# Tuning a nanobody against ferrous iron transport protein A

A leucine near the target's N-terminus is the landmark of this site: the starting nanobody packed against it and hydrogen-bonded to its backbone. The target is ferrous iron transport protein A from Eubacteriales. All structures and outcomes here were computed rather than measured, so experiments might disagree.

Target sequence: MQTSLFSLNQLAIGQKAQIVNVEALGPLMPRMLDLGAINGTPIEALHRSPTGDPTAYFIRGTVIALRQEDAQKIVIQSFLP

Starting nanobody: QVQLQESGGGLVQAGGSLRLSCAASGNISSISGMGWYRQAPGKEREFVAGIVNKYTVYADSVKGRFTISRDNAKNTVYLQMNSLKPEDTAVYYCAADDPKLRKQYWGQGTQVTVSS

The predicted pose of the binder on its target:
Amino acid sequence: MQTSLFSLNQLAIGQKAQIVNVEALGPLMPRMLDLGAINGTPIEALHRSPTGDPTAYFIRGTVIALRQEDAQKIVIQSFLP
Amino acid sequence: QVQLQESGGGLVQAGGSLRLSCAASGNISSISGMGWYRQAPGKEREFVAGIVNKYTVYADSVKGRFTISRDNAKNTVYLQMNSLKPEDTAVYYCAADDPKLRKQYWGQGTQVTVSS
């Protein structure tokens, strides 16, 4: 079964996916890799702030907030139903 | 609903270059990621390269040799394949992802053959 590729900011609240890579983050890439944001790492969109940005994501037991401008640079994959 | 048409495959000597094209048509408004996969005889289909918006992803085996790009006006993705090796011989498939409709579309494939 093949997986769909899209950007993290397109992940609906409550949905889960796997990280493909974070190479486009530039200066933030080392921090994300240190958090374990590597190929295959699960990630879930938890909730969006009241102003609509940033969005909280769950990754490896940690909650992180990412603005859309950063989330759109993270490539993810998920299985389609 | 979405049609993908690959072109640009062929026979090339090792060290040569080819440029593949994949044109998308139909109900493409919610297409997000597009990419290339390949399948050599007797092997499973493997990911080669993908593009989501302007951000690109490559399999380790092709990094530095292949470049994916996208022309949004033509709804076409390209795969520039340089420094080709016999190991790159495969049928190359284009795929497009629609996260809104939760569907993935595939092209028919184009043969790339790299002779030594």

Numbering is sequential along each chain, with no antibody scheme applied. Mutations are always in the nanobody, and "the parent" means the best design at that point.

## G50I and K103Y

G50 in CDR2 grazed that leucine, target L5, and K103 in CDR3 grazed target L80. With both mutations in place, predicted binding fell, and the parent stayed. No reliable pose emerged to show which was responsible.

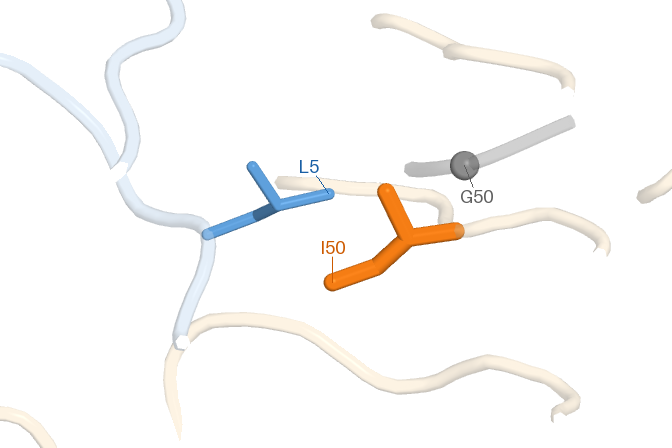
G50I beside target L5, with the old side chain in gray, the new one in orange and target residues in blue. Each close-up shows one of several predicted models, with close polar atoms joined by dashes; only those that persist from model to model count as bonds in the text.

## G50I

This mutant changed only the glycine next to target L5. The computed result was weaker binding, so it was dropped. Its pose was uncertain, but a branched side chain probably needs more room than this spot offers.

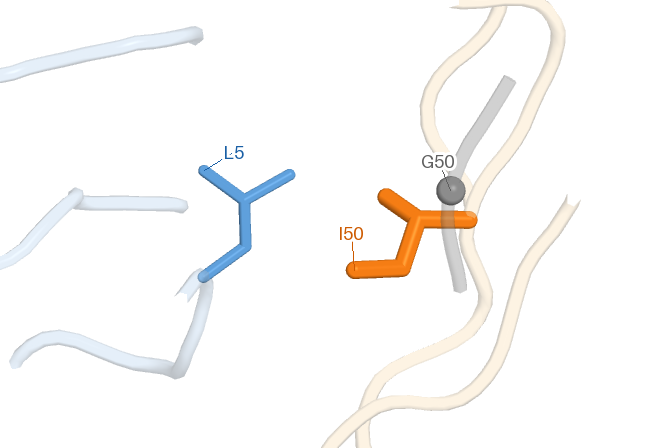
G50I beside target L5.

## S32Q and Y55T

S32 in CDR1 hydrogen-bonded to target Q10, while Y55 in CDR2 lay against target A24 and K73. The double mutant was predicted to perform better than the parent, and replaced it.

Q32 packed against target F6 and S7, hydrogen-bonding to both the side chain and backbone of the serine. T55 rested on target N21 and V75. An amide can donate and accept hydrogen bonds, which may suit that serine, though either mutation could explain the gain.

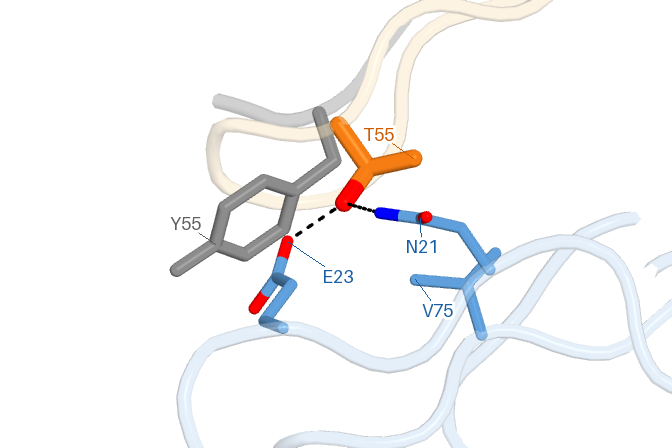
Y55T with target N21, E23 and V75, the old binder overlaid on the new pose.

## Q32N and T55R

Q32 held target F6 and S7, and T55 touched target N21 and V75. Together, Q32N and T55R probably made little difference to modelled binding, so the parent stayed.

N32 kept both hydrogen bonds to target S7. R55 packed against target K73 and V75 and bonded to the lysine's backbone. Nanobody T56 gained a backbone hydrogen bond to target N21, but framework F47 lost target L5. Gains and losses may have cancelled.

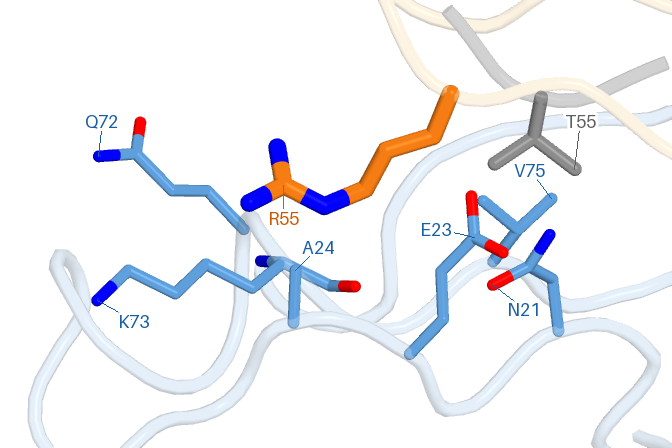
T55R with target N21, E23, A24, Q72, K73 and V75.

## Q32N

Here the amide facing target F6 and S7 was shortened by one methylene, with nothing else changed. The Q32N variant was predicted to bind better, and became the parent.

Both bonds to target S7 survived, and nanobody N53 gained hydrogen bonds to target S7 and the backbone of target Q72. The shorter side chain may have let CDR2 settle closer. By inference, T55R had offset this benefit in the previous mutant.

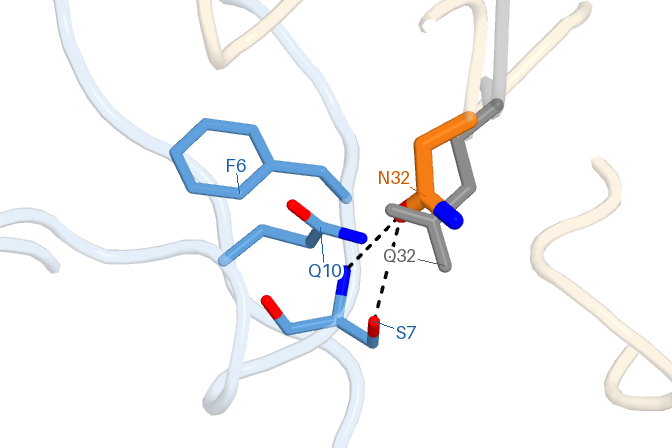
Q32N with target F6, S7 and Q10.

## V52Y and D97G

V52 in CDR2 nestled among target L5, F6, S7 and V75. D97 in CDR3 touched target S4 and L5 and bonded to the leucine's backbone. As a result of the pair, predicted affinity decreased sharply, and neither was kept.

No dependable pose was found. Tyrosine may have overfilled the valine's space, while glycine has no side chain to supply the hydrogen bond.

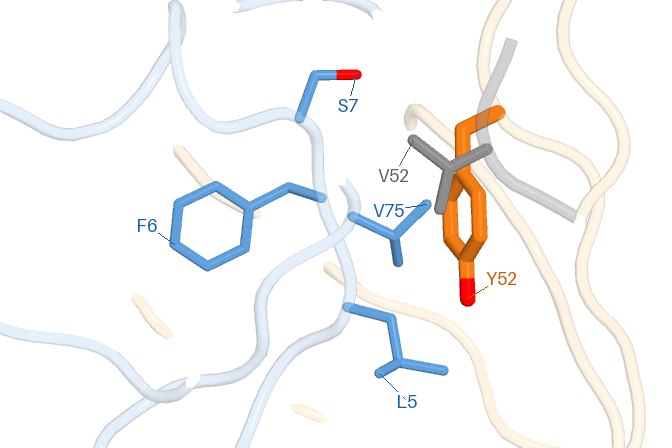
V52Y with target L5, F6, S7 and V75.

## T55S and D97N

T55 now leaned only on target V75, and D97 sat against target S4 and L5. With T55S and D97N in place, predicted binding rose greatly, and both were carried forward.

S55 only brushed target A24, K73 and V75. N97 kept the bond to the backbone of target L5, added one to target S4 and reached target L80. Elsewhere, nanobody N32 picked up target Q10, and nanobody V57 picked up target L5. Nanobody Q104 switched its hydrogen bond from target T3 to S4, and nanobody G33 lost its backbone bond to target L5.

A neutral amide is usually cheaper to bury than a carboxylate, which is a plausible explanation, but neither mutation was tested alone.

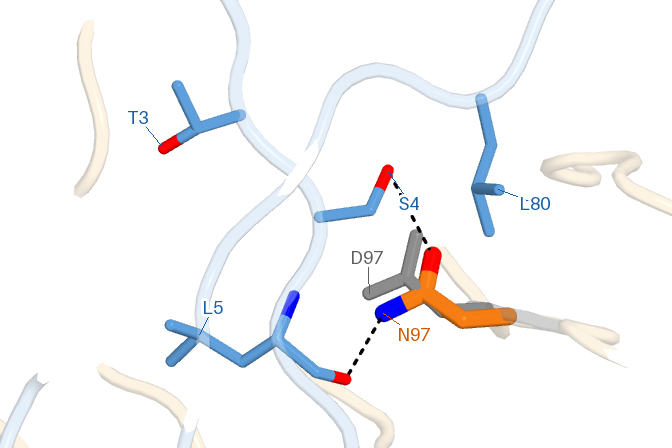
D97N with target T3, S4, L5 and L80.

## P99L

P99 in CDR3 rested against target F6 and Q10. The computed result for P99L was much weaker binding, so proline stayed. The mutant could not be placed reliably. Proline's ring may both shape the loop and fit compactly against the phenylalanine.

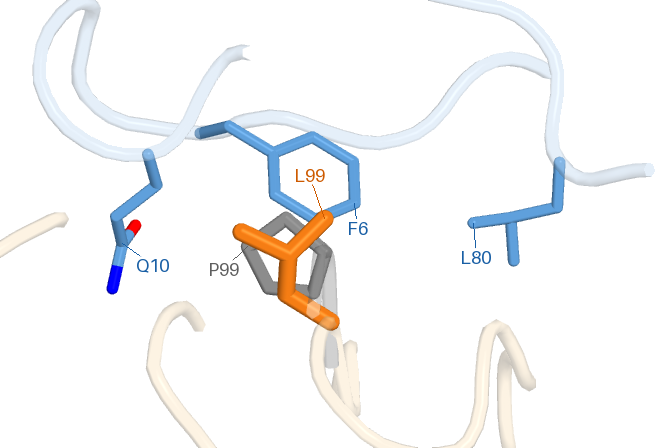
P99L with target F6, Q10 and L80.

## N32T and V52W

N32 bonded to target S7 and touched target F6 and Q10, while V52 packed between target L5, F6, S7 and V75. This form was predicted to perform far worse than the parent and was discarded. With no trustworthy pose, the suspects are an oversized tryptophan and the missing amide.

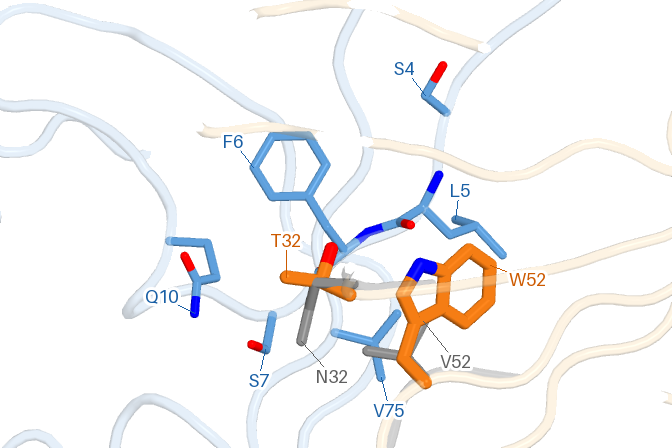
V52W and N32T overlaid on the parent's pose, with target S4, L5, F6, S7, Q10 and V75.

## K100R and K103R

In CDR3, K100 had no lasting target contact and K103 skimmed target L80 and P81. The two arginines probably made no difference to modelled binding and were not kept. They stayed as peripheral as the lysines, which likely explains the tolerance.

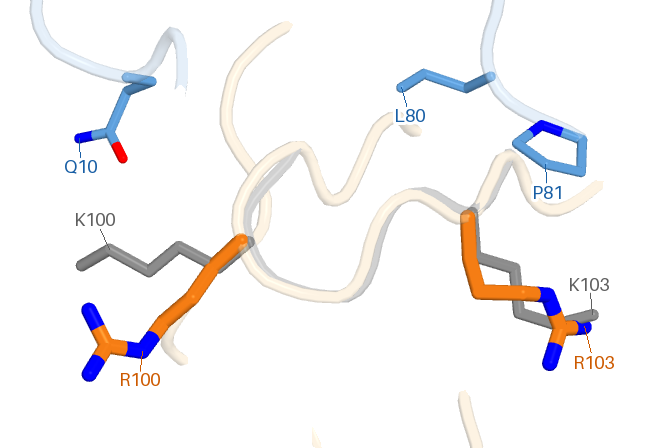
K103R and K100R with target Q10, L80 and P81.

## S55W

S55 lightly touched target A24, K73 and V75. The S55W variant was predicted to bind worse, so serine stayed.

Tryptophan packed against all three and bonded to the backbone of target Q72, and framework R45 reached target Q2. However, nanobody V57 lost target L5. Bulk here may shift CDR2 away from the central leucine, so richer local contacts need not help.

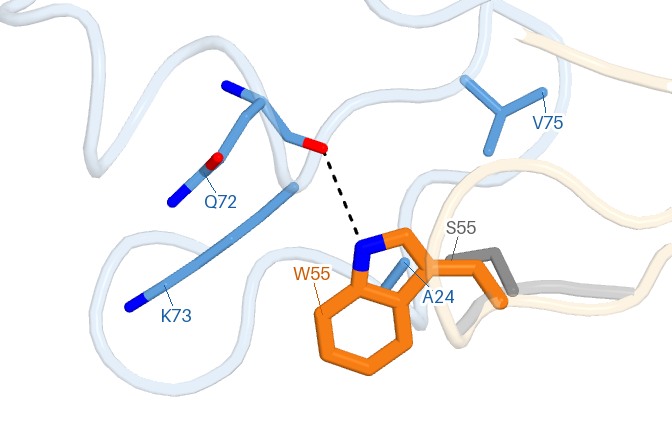
S55W with target A24, Q72, K73 and V75.

## K100R

K100, which lacked a stable partner on the target, was now mutated alone. Predicted affinity held, and the parent was retained. The arginine found no steady contact either, consistent with a side chain facing solvent.

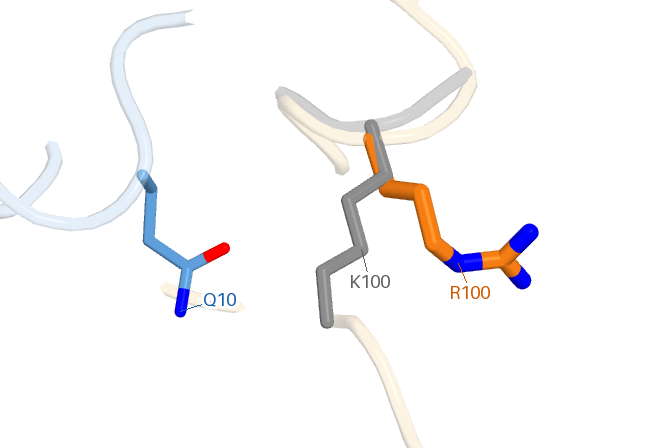
K100R near target Q10.

## D98M and K100R

D98 in CDR3 just reached target L80, while K100 remained unengaged. With D98M and K100R in place, predicted binding stayed level, and neither was adopted.

M98 still only skimmed target L80, while R100 bonded to the backbone of target N9 and touched target Q10. Nanobody N32 lost target F6 and nanobody N97 lost target S4, perhaps offsetting those gains.

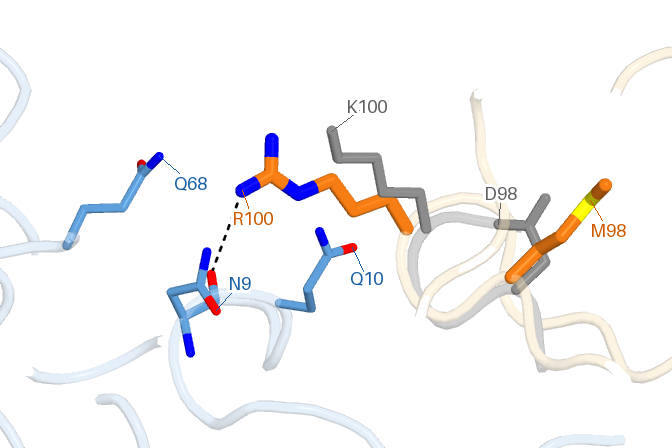
K100R and D98M with target N9, Q10 and Q68.

## P99L and Q104T

P99 contacted target F6 and Q10, and Q104 in CDR3 hydrogen-bonded to target S4. Computed binding was far weaker, and the pair was dropped. The pose was unresolved. P99L had already caused a large loss alone, so this says little about Q104T.

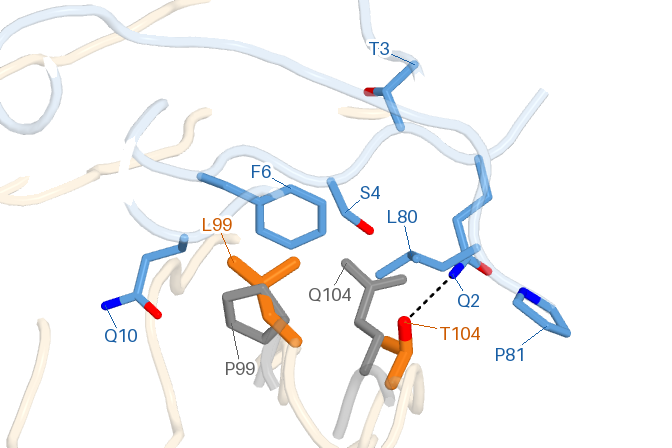
Q104T and P99L with target Q2, T3, S4, F6, Q10, L80 and P81.

## N32P and R102L

N32 engaged target F6, S7 and Q10. R102 in CDR3 bonded to target Q15 and the backbone of target F79, and lay against target L80. The variant was predicted to bind far worse, leaving the parent in place. No convincing pose emerged, but neither new side chain can hydrogen-bond, which may account for the loss.

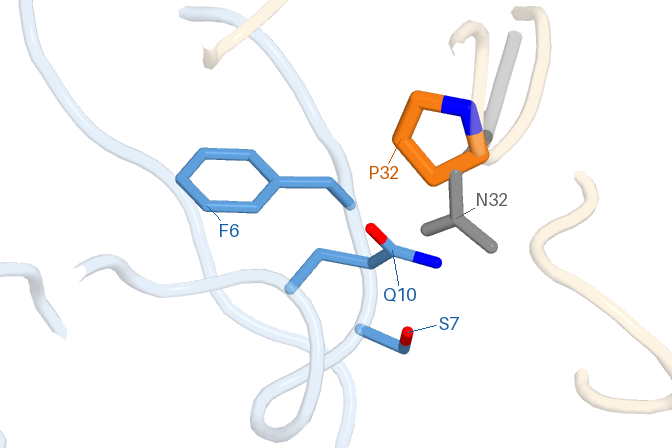
N32P with target F6, S7 and Q10.

## G33E and N53G

G33 in CDR1 made marginal contact with target L5, and N53 in CDR2 bonded to the backbone of target Q72. As a result of these mutations, predicted affinity decreased steeply, and both were discarded. The pose was uncertain. Glutamate may have crowded a charge against the leucine, or the lost asparagine may have mattered.

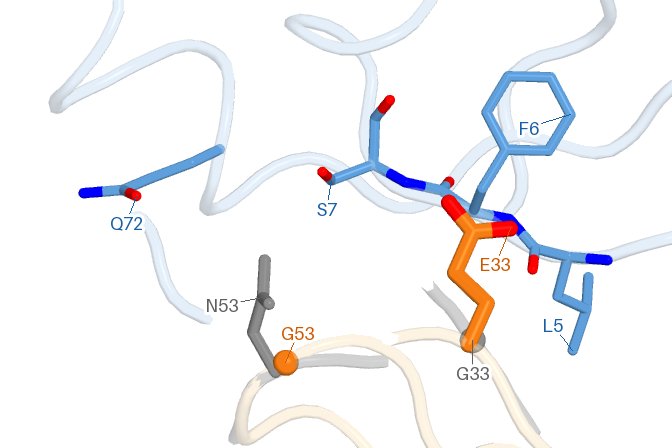
G33E and N53G overlaid on the parent's pose, with target L5, F6, S7 and Q72.

## N32H and R102W

N32 supplied hydrogen bonds to target S7, and R102 to target Q15 and F79. With both aromatic replacements in place, predicted binding fell sharply, and the parent stayed. There was no reliable pose to inspect, though rigid rings may be unable to reproduce those bonds.

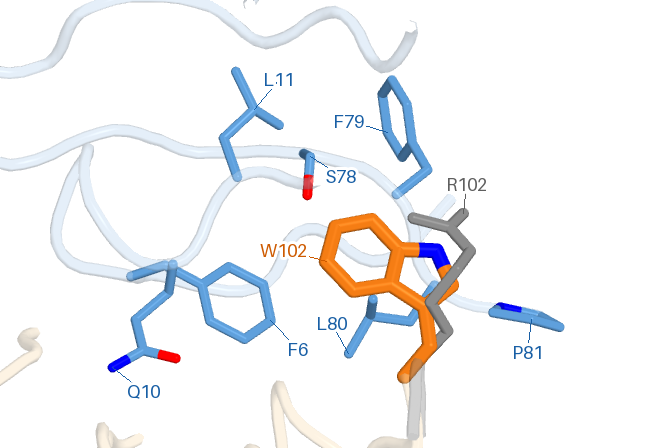
R102W with target F6, Q10, L11, S78, F79, L80 and P81.

## V52K and R102Y

V52 occupied the largely hydrophobic patch around target L5, and R102 spanned target Q15, F79 and L80. This form was predicted to perform far worse than the parent and was not kept. It gave no settled pose. Burying lysine's charge, losing arginine's bonds, or both could be responsible.

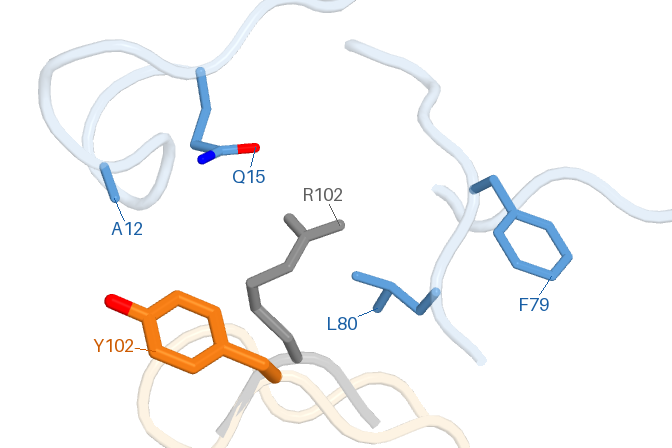
R102Y overlaid on the parent's pose, with target A12, Q15, F79 and L80.

## S32N, Y55S and D97N together

The best design was the one reached with T55S and D97N. Relative to the start it carried S32N, Y55S and D97N, with far better predicted binding and a confidently modelled interface.

Final sequence: QVQLQESGGGLVQAGGSLRLSCAASGNISSINGMGWYRQAPGKEREFVAGIVNKSTVYADSVKGRFTISRDNAKNTVYLQMNSLKPEDTAVYYCAANDPKLRKQYWGQGTQVTVSS

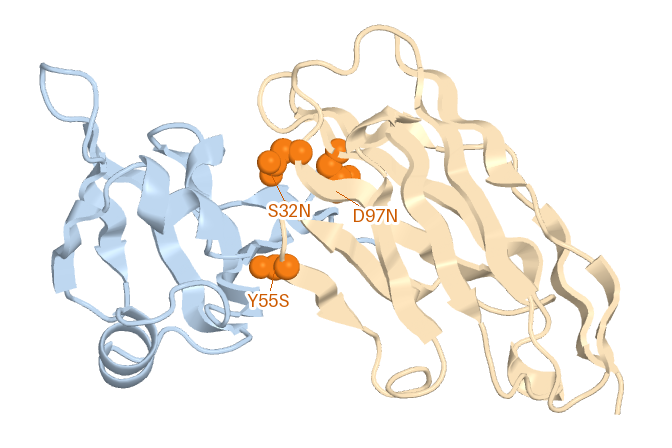
The whole final complex, with the target pale blue, the nanobody pale orange and side chains that differ from the start as orange spheres.

The predictions favor compact hydrophobic packing around target L5 and F6, supplied by nanobody F47, V52, V57 and P99. Around that core they favor neutral amides: nanobody N32 at target S7, nanobody N97 and Q104 at target S4, and nanobody N53 at the backbone of target Q72. Nanobody R102 links target Q15 to the C-terminal tail, and a small side chain appears to suit binder position 55.

In the binder, the predictions argue most directly against isoleucine at 50, tryptophan at 55 and leucine at 99. Bulk or charge at 52, losing the amide at 32 and replacing R102 also look risky, although those changes were only tried in pairs. The swaps tried at 98, 100 and 103 offered no predicted benefit.